# A nanobody against a bacterial CysO-cysteine peptidase

An arginine on one of the peptidase's helices stands out at this site, offering a positive charge, hydrogen-bond donors and a long side chain to pack against. Nearby loops add prolines, glycines and acidic residues. The binder is a 115-residue nanobody. All structures and outcomes here are model predictions, not experimental results.

Target: MIIHLKLEDYLTMVQHARKTAPVEDCGLIGGRIDEATGEKFVEKVFFLTNIDHSEEHFSLDPKEQFAAVKELRAQGLELLGNWHSHPASPSRPSEEDKRLAYDSRASYFILSLNGGEPVLNSFHIEKRTDVSKEDLRIR

Starting nanobody: QVQLQESGGGLVQAGGSLRLSCAVSGITVSTSTMYWYRQAPGKQRELVAIINSEGRIAYADSAKGRFTISRDNTKNTVYLQMDNLKPEDTAVYYCNAFSEDEDYWGQGTQVTVSS

Predicted complex (target, then binder):
């Protein structure tokens, strides 16, 4: 999957995740899908409350999720996936991340602060076990 | 003018201990997210420890059980206590602050662990 993310949105994600570290930051990703190519274009990044308040786990606040989906619908945008941060581990899905990946159409974005420079990757997760890295293009 | 000044590095034998300090001016440690990173020769810079404004702490796997991050808000200083040091801990250690959407880096302090 090819996914387009604006540099401005990436930088905002990094800043937000650094402010909330070491608690995992999280949210939703919205945008559009090109009908001809299937490529995803991120148009909106939501920063939601991690109700687990955890350095290693996250759960999105249900009221905030509903509000975010309602906002996307009002703007004619689609839910493309979700994101969370790994303040002290690499940008790759944990076993729990894979177990909780119920939607194989979603893109799962993971922002790692573990390296000296942040690393953002996006993953396709099939059958909650099979992980492939998506072609994330930040511009 | 924000300044972060690391100190406490040096040469130490394996199994030894060092305490790094990061003296901060121009911003308040207690309202910032403070990080320790390190960079070994030929390697990428990697996280060691985090402490945020609420006092939440996390460590990289390589540091768990051996290193302790702390702060002294009255001295506006962050510490990294490093125990049971190993040769693979040899690196330049950097203090990093994230405050008011800005990143600030210290100059680093060298830690060398001999076998």
């Amino acid at each position: 999957m090819i996914i387009h993310l604006k540099l401005e949105d990436y930088l905002t994600m990094v800043q937000h995740a650094r402010k909330t570290a070491p608690v995992e930051d999280c949210g939703l990703i919205g945008g559009r899908i090109d009908e001809a190519t299937g490529e995803k274009f991120v148009e909106k990044v939501f920063f939601l409350t991690n109700i687990d308040h955890s350095e290693e786990h996250f759960s999105l606040d249900p009221k905030e999720q509903f509000a975010a989906v309602k906002e996307l619908r009002a703007q004619g945008l689609e839910l493309l996936g979700n994101w969370h941060s790994h303040p002290a581990s690499p940008s790759r899905p944990s076993e729990e991340d894979k177990r909780l990946a119920y939607d194989s159409r979603a893109s799962y974005f993971i922002l790692s602060l573990n390296g000296g420079e942040p690393v953002l990757n996006s993953f396709h997760i099939e059958k909650r076990t099979d992980v492939s890295k998506e072609d994330l293009r930040i511009r | 003018q924000v300044q972060l000044q690391e100190s406490g590095g040096g040469l130490v034998q394996a199994g030894g201990s060092l305490r790094l300090s990061c003296a901060v001016s121009g911003i308040t440690v207690s309202t910032s997210t403070m990080y320790w990173y390190r960079q070994a020769p030929g390697k990428q810079r990697e996280l060691v420890a985090i402490i945020n404004s609420e006092g939440r702490i996390a460590y990289a796997d390589s540091a768990k059980g051996r290193f302790t991050i702390s702060r002294d808000n009255t001295k506006n200083t962050v510490y990294l206590q490093m125990d049971n040091l190993k040769p693979e801990d040899t690196a330049v250690y950097y203090c990093n602050a994230f405050s008011e959407d800005e990143d600030y880096w210290g100059q680093g302090t060298q830690v060398t662990v001999s076998s």

Numbering is sequential along each chain and follows no antibody scheme. The arginine is target R18, which shares its helix with Q15 and K19. At the outset, the nanobody's CDR1 and CDR3 loops face this helix, CDR2 lies over target P22 and reaches toward E55, and the framework meets target L113 through G116.

Every substitution is in the nanobody. Each design is built from and compared with the working design, the best so far, beginning with the starting sequence.

## 1. D103H

D103, in CDR3, forms a salt bridge with target R18. D103H is predicted to weaken binding greatly and is dropped. The model cannot place this design reliably on the target. Histidine has no negative charge to offer the arginine, which probably explains the loss.

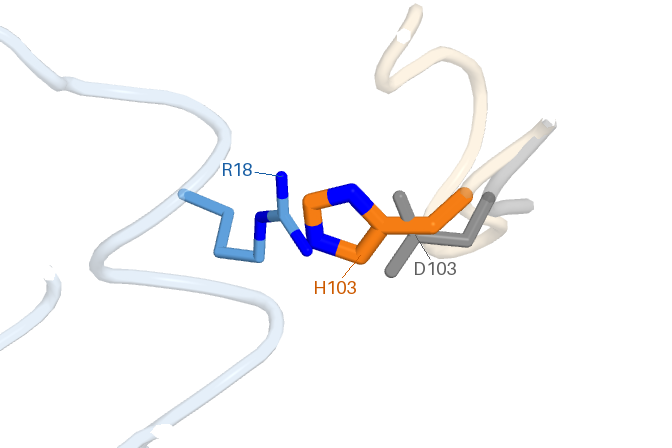
D103H beside target R18, laid onto the earlier design's pose, with the old side chain in gray, the new one in orange and target residues in blue. These views use one predicted model apiece and draw its polar contacts as dashes; the description keeps to bonds found in a majority of the models.

## 2. N96Q

N96, also in CDR3, hydrogen-bonds to target R18. Computed against the working design, N96Q is strongly negative for binding, so N96 stays. No dependable pose emerges. Glutamine keeps the amide but carries it one carbon farther out, perhaps spoiling the hydrogen-bond geometry.

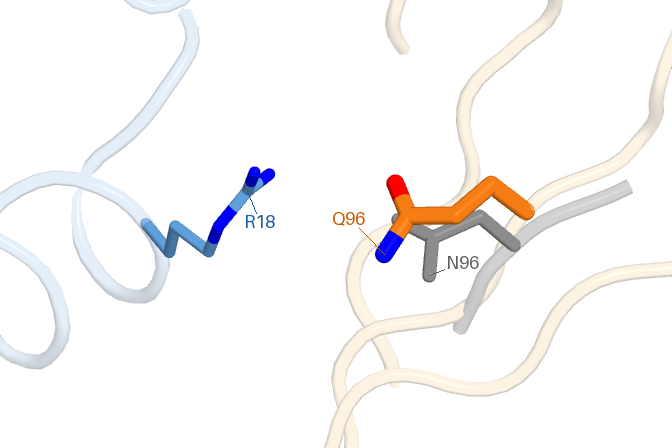
N96Q beside target R18.

## 3. I57S

I57, in CDR2, only grazes target P22 and E55. The takeaway for I57S is that predicted binding deteriorates sharply, and isoleucine is retained. The docking becomes uncertain. Such light contacts do not explain the drop, though isoleucine may help CDR2 hold its shape.

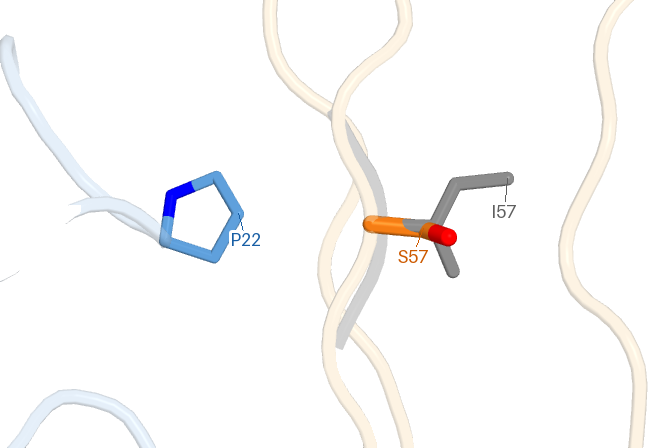
I57S near target P22.

## 4. F98W

F98, in CDR3, rests against target Q15, R18 and K19. With F98W in place, the nanobody is expected to bind worse, and the substitution is set aside. Its position on the target is unresolved. The larger indole ring may be too bulky to fit against the helix.

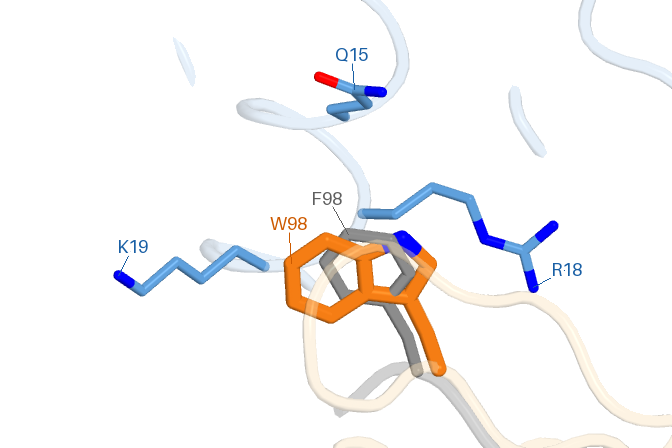
F98W with target Q15, R18 and K19.

## 5. A58K

A58, in CDR2, sits against target P22. The nanobody carrying A58K far outperforms the working design in predicted binding and replaces it.

K58 keeps the P22 contact, extends along target E55 and A88, and forms a salt bridge with target E56. Nanobody K64 gives up its own bridge to E56, while nanobody Y35 gains a hydrogen bond to target R18. Lysine probably suits this position because its hydrocarbon stem adds packing while its charged tip reaches the acidic loop.

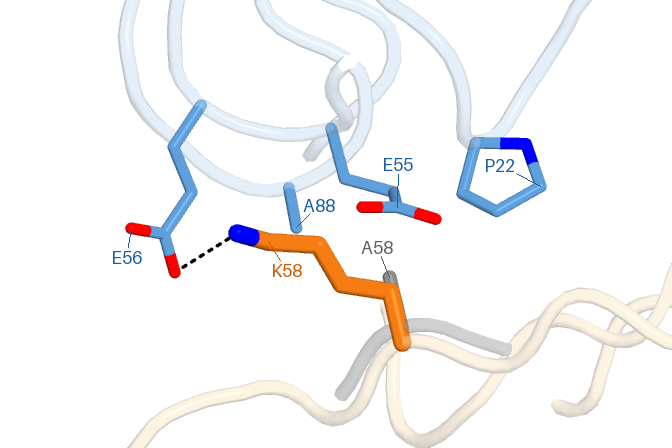
A58K with target P22, E55, E56 and A88.

## 6. N96F

N96 still hydrogen-bonds to target R18. N96F has essentially no effect on predicted binding and is not adopted here.

The ring packs against R18, and the arginine's other partners shift: it gains a hydrogen bond from nanobody Y37 but loses the new one from Y35 and the salt bridge with D103. These gains and losses may roughly cancel.

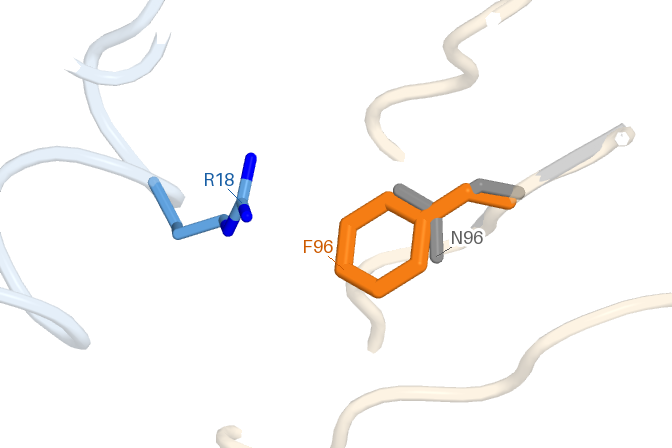
N96F beside target R18.

## 7. T33S, I57L and F98R

T33, in CDR1, hydrogen-bonds to the backbone of target K19 and leans on A21. I57 brushes target P22, and F98 covers target Q15, R18 and K19. The computed outcome for T33S, I57L and F98R together is strongly negative for binding, and none is kept.

The model finds no convincing arrangement of the complex. An arginine facing R18 and K19 could be repelled, but the three effects cannot be separated.

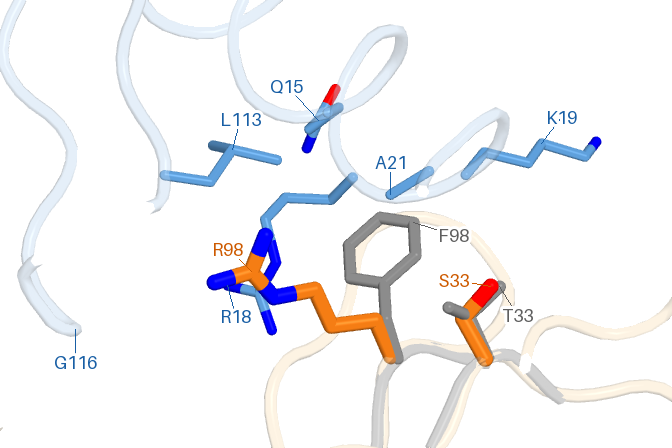
F98R and T33S, laid onto the earlier design's pose, with target Q15, R18, K19, A21, L113 and G116.

## 8. F98A

F98 again starts in contact with target Q15, R18 and K19. For F98A, predicted binding holds about steady, and the working design stands.

A98 touches only R18. Nanobody Y35 loses its extra hydrogen bond to R18, and I50 loses contact with target P87. Since tryptophan fares worse and alanine is tolerated, this position seems to have a size limit but little need for a ring.

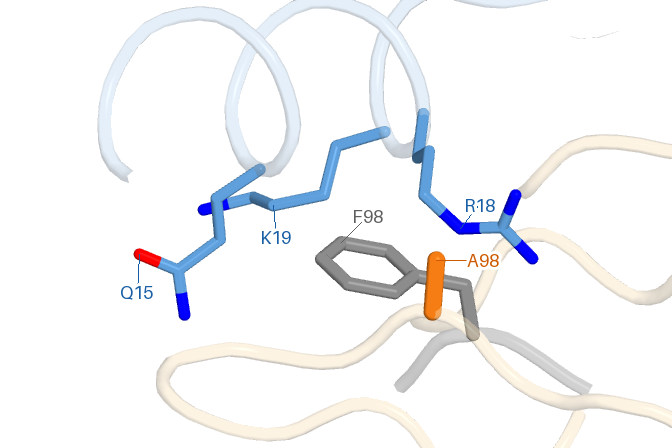
F98A with target Q15, R18 and K19.

## 9. R56G

R56, in CDR2, packs against target P22, hydrogen-bonds to the backbone of H53 and pairs with E55. With R56G, the model suggests poorer binding, so R56 remains.

Glycine makes only a glancing contact with P22. The cost could come from lost packing, lost polar bonds or a more flexible loop.

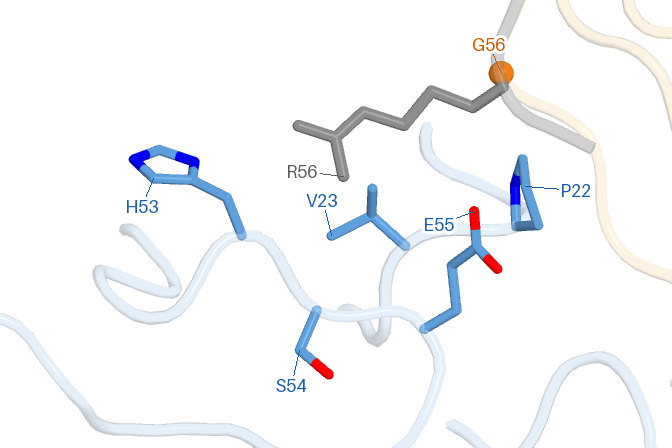
R56G with target P22, V23, H53, S54 and E55.

## 10. T33V, R56M and F98A

T33 contacts target K19 and A21, R56 engages target P22, H53 and E55, and F98 lies along the target helix. The nanobody carrying T33V, R56M and F98A outperforms the working design in modelled binding, and all three go forward.

V33 trades threonine's hydrogen bond for packing against K19 and A21. M56 lies on target P22 and V23, a nonpolar patch suited to methionine, and A98 touches R18. Nanobody K58 adds a salt bridge to E55, formerly paired with R56. In CDR3, E100 and D101 gain backbone hydrogen bonds to target K19 and Q15, respectively. Nanobody Y35 loses its extra bond to R18, and N52 loses its bond to the target A21 backbone.

Improved nonpolar packing is a plausible explanation, but no one substitution can be credited. F98A alone was neutral, and the other two are never tested singly.

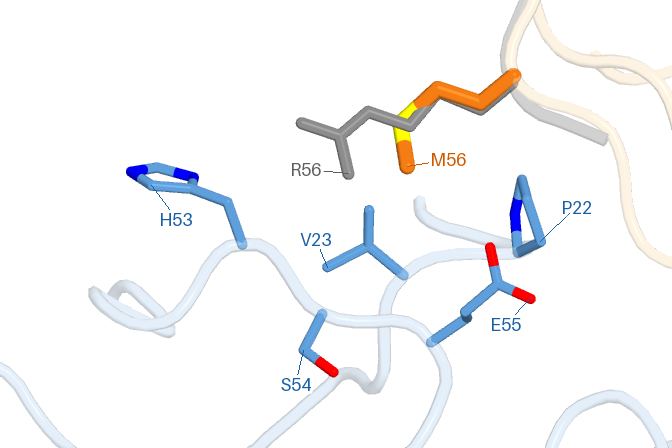
R56M with target P22, V23, H53, S54 and E55.

## 11. D101N

D101, in CDR3, now makes a backbone hydrogen bond to target Q15. D101N leaves predicted binding about the same and is not taken up. N101 makes the same bond, which presumably does not depend on the side chain's charge.

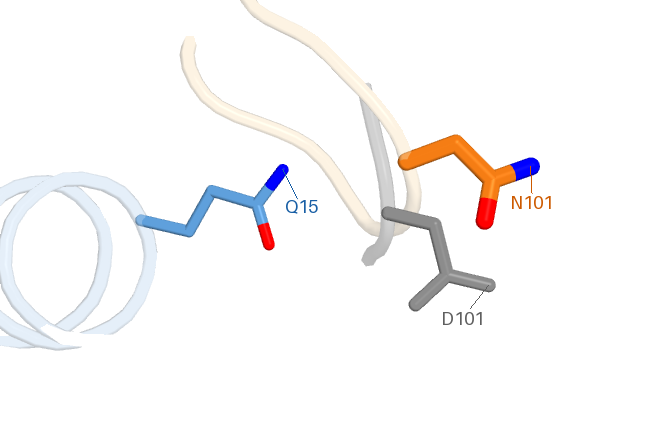
D101N beside target Q15.

## 12. K58Y

K58 packs against target P22, E55 and A88 and forms salt bridges with E55 and E56. Computed against the working design, K58Y is strongly negative for binding, so lysine stays.

Tyrosine keeps the packing partners but loses the salt bridges. New packing by nanobody D103 on target R18 and W105 on target G116 does not compensate. With alanine and tyrosine both far behind lysine, positive charge appears to be what this position rewards.

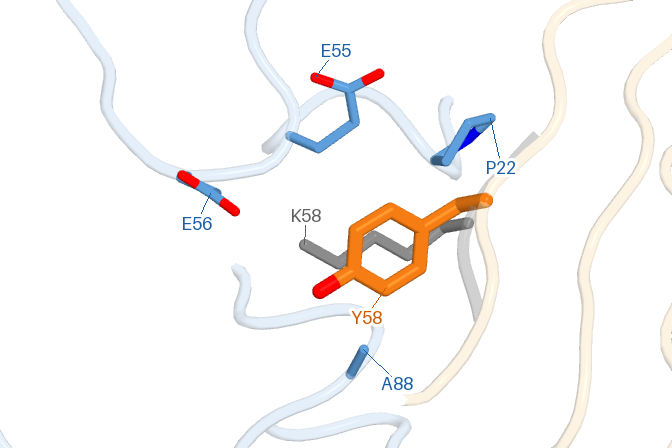
K58Y with target P22, E55, E56 and A88.

## 13. N96F

N96 hydrogen-bonds to target R18, as in design 6, but the nanobody now carries V33, M56 and A98. Here N96F improves predicted binding and joins the working design.

F96 packs against R18, this time with the D103 salt bridge intact, and nanobody W105 gains contact with target G116. Aromatic rings pair well with arginine's flat, charged end. Alanine at 98 may leave room for this ring, although the changes at 33 and 56 could also matter. A neutral substitution can be worth retesting after its surroundings change.

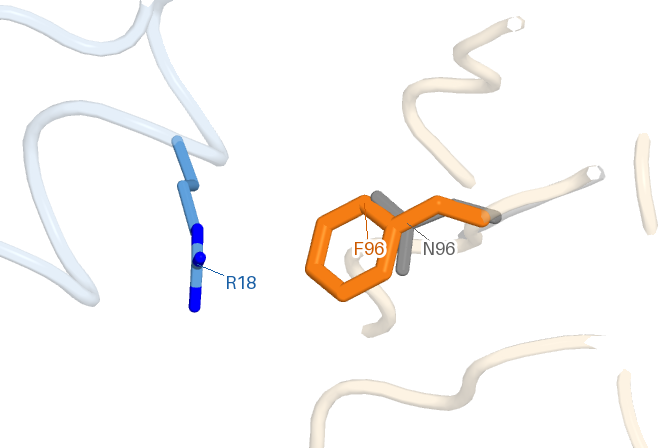
N96F beside target R18.

## 14. S53D

S53, in CDR2, has no lasting contact with the target. With S53D, the nanobody is expected to bind about equally well, and serine is retained. Aspartate finds no consistent partner either, so its charge probably sits too far away to matter.

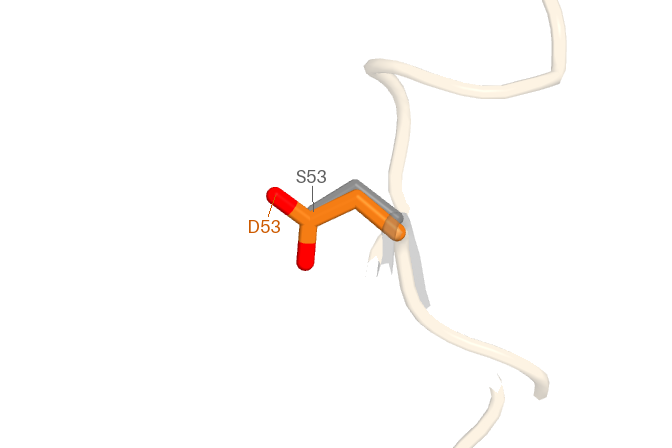
S53D, with no target residue close enough to be drawn.

## 15. D101N

D101 still holds its backbone hydrogen bond to target Q15, now with F96 present. The nanobody carrying D101N roughly matches the working design in predicted binding, and D101 stays. The bond again survives. Although D101 paired with target K19 in the starting design, its charge seems dispensable at this stage.

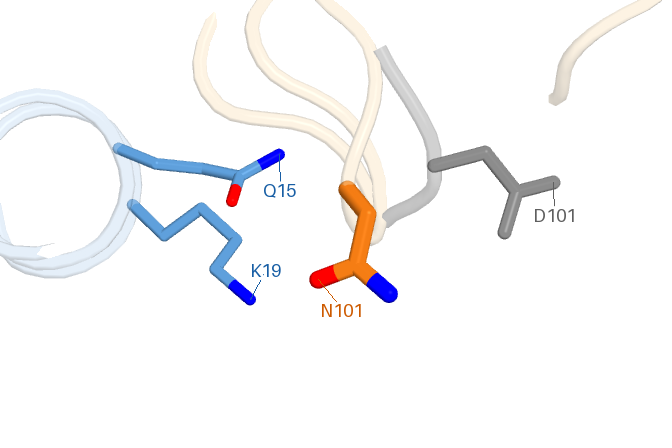
D101N with target Q15 and K19.

## 16. F96Y

F96 packs against target R18. F96Y is predicted to weaken binding and is dropped.

Y96 keeps the packing and adds a hydrogen bond to R18, so the contacts alone do not explain the decline. The hydroxyl may be costly to bury or may strain the arginine's arrangement with its other partners.

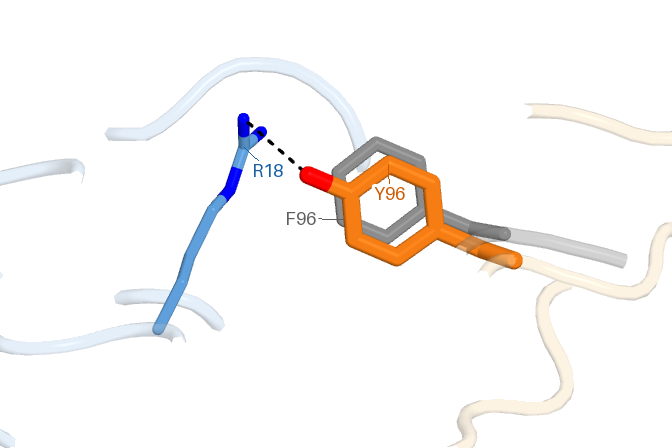
F96Y beside target R18.

## 17. Y35L

Y35, at the end of CDR1, hydrogen-bonds to the backbone of target R18 and packs against R18 and A21. The computed outcome for Y35L is strongly negative for binding, and tyrosine stays.

The model no longer settles on a trustworthy pose. Leucine is hydrophobic, but it lacks tyrosine's reach, flat ring and hydroxyl, any of which may be needed.

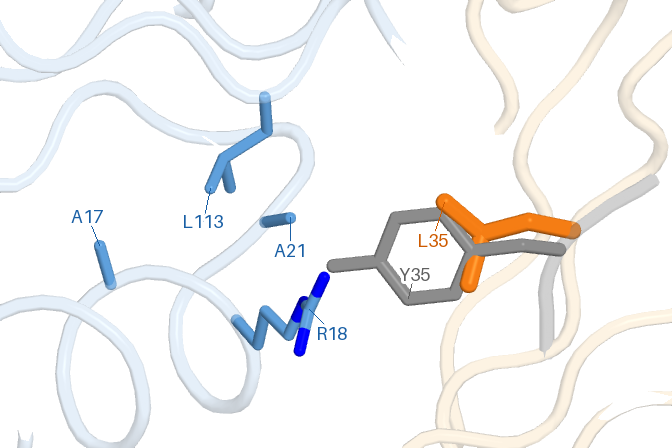
Y35L with target A17, R18, A21 and L113.

## 18. Y35S

Y35 again begins with its bond to the target R18 backbone and its packing against R18 and A21. With Y35S, predicted binding deteriorates sharply, and the working design is unchanged.

S35 makes no consistent target contact. Serine has a hydroxyl but is probably too short to deliver it. Together with the leucine result, this suggests that the position needs both tyrosine's length and its chemistry.

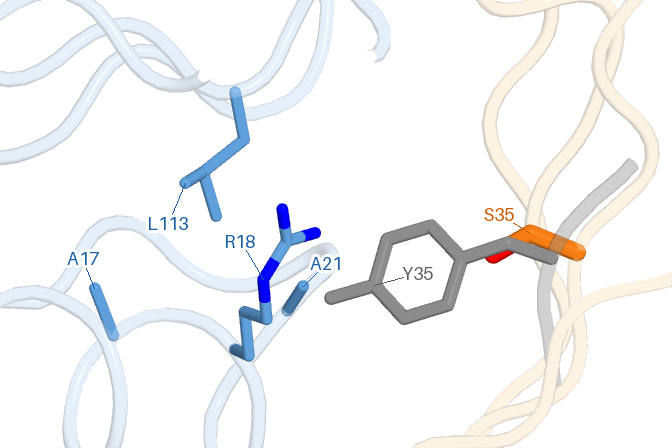
Y35S with target A17, R18, A21 and L113.

## What this target wants

The best overall is design 13, which carries T33V, R56M, A58K, N96F and F98A. It is predicted to bind far better than the starting nanobody, and its interface is modelled with confidence.

Final nanobody: QVQLQESGGGLVQAGGSLRLSCAVSGITVSTSVMYWYRQAPGKQRELVAIINSEGMIKYADSAKGRFTISRDNTKNTVYLQMDNLKPEDTAVYYCFAASEDEDYWGQGTQVTVSS

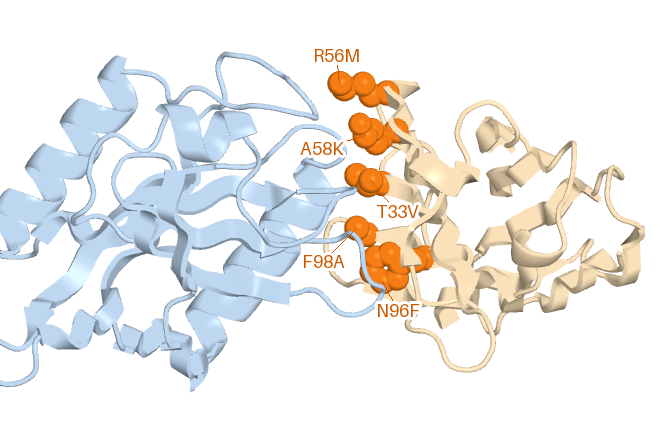
The whole final complex, with the target in pale blue, the nanobody in pale orange and the side chains that differ from the start as orange spheres.

Around target R18, the predictions favor complementary nanobody partners: tyrosine at 35 to reach the backbone, aspartate at 103 to pair with the charge, and phenylalanine at 96 to pack against the side chain. That phenylalanine helps only in the design that already has V33, M56 and A98.

At target E55 and E56, they favor a long, positive side chain, supplied by nanobody K58. The neighbouring surface accepts nonpolar packing, with nanobody M56 on target P22 and V23 and nanobody V33 on target K19 and A21, though their benefit is seen only as a group with A98. Framework residues Y37, R45 and L47 hydrogen-bond to the target backbone between L113 and G116. They are never varied, so their importance is inferred from contacts alone.

Nanobody positions 53 and 101 tolerate the polar substitutions tried. The predictions argue against shortening Y35, removing the charge from K58 or D103, and using glycine at 56, serine at 57, glutamine at 96 or tryptophan at 98. At 96, they also prefer phenylalanine to tyrosine, despite tyrosine's added hydrogen bond.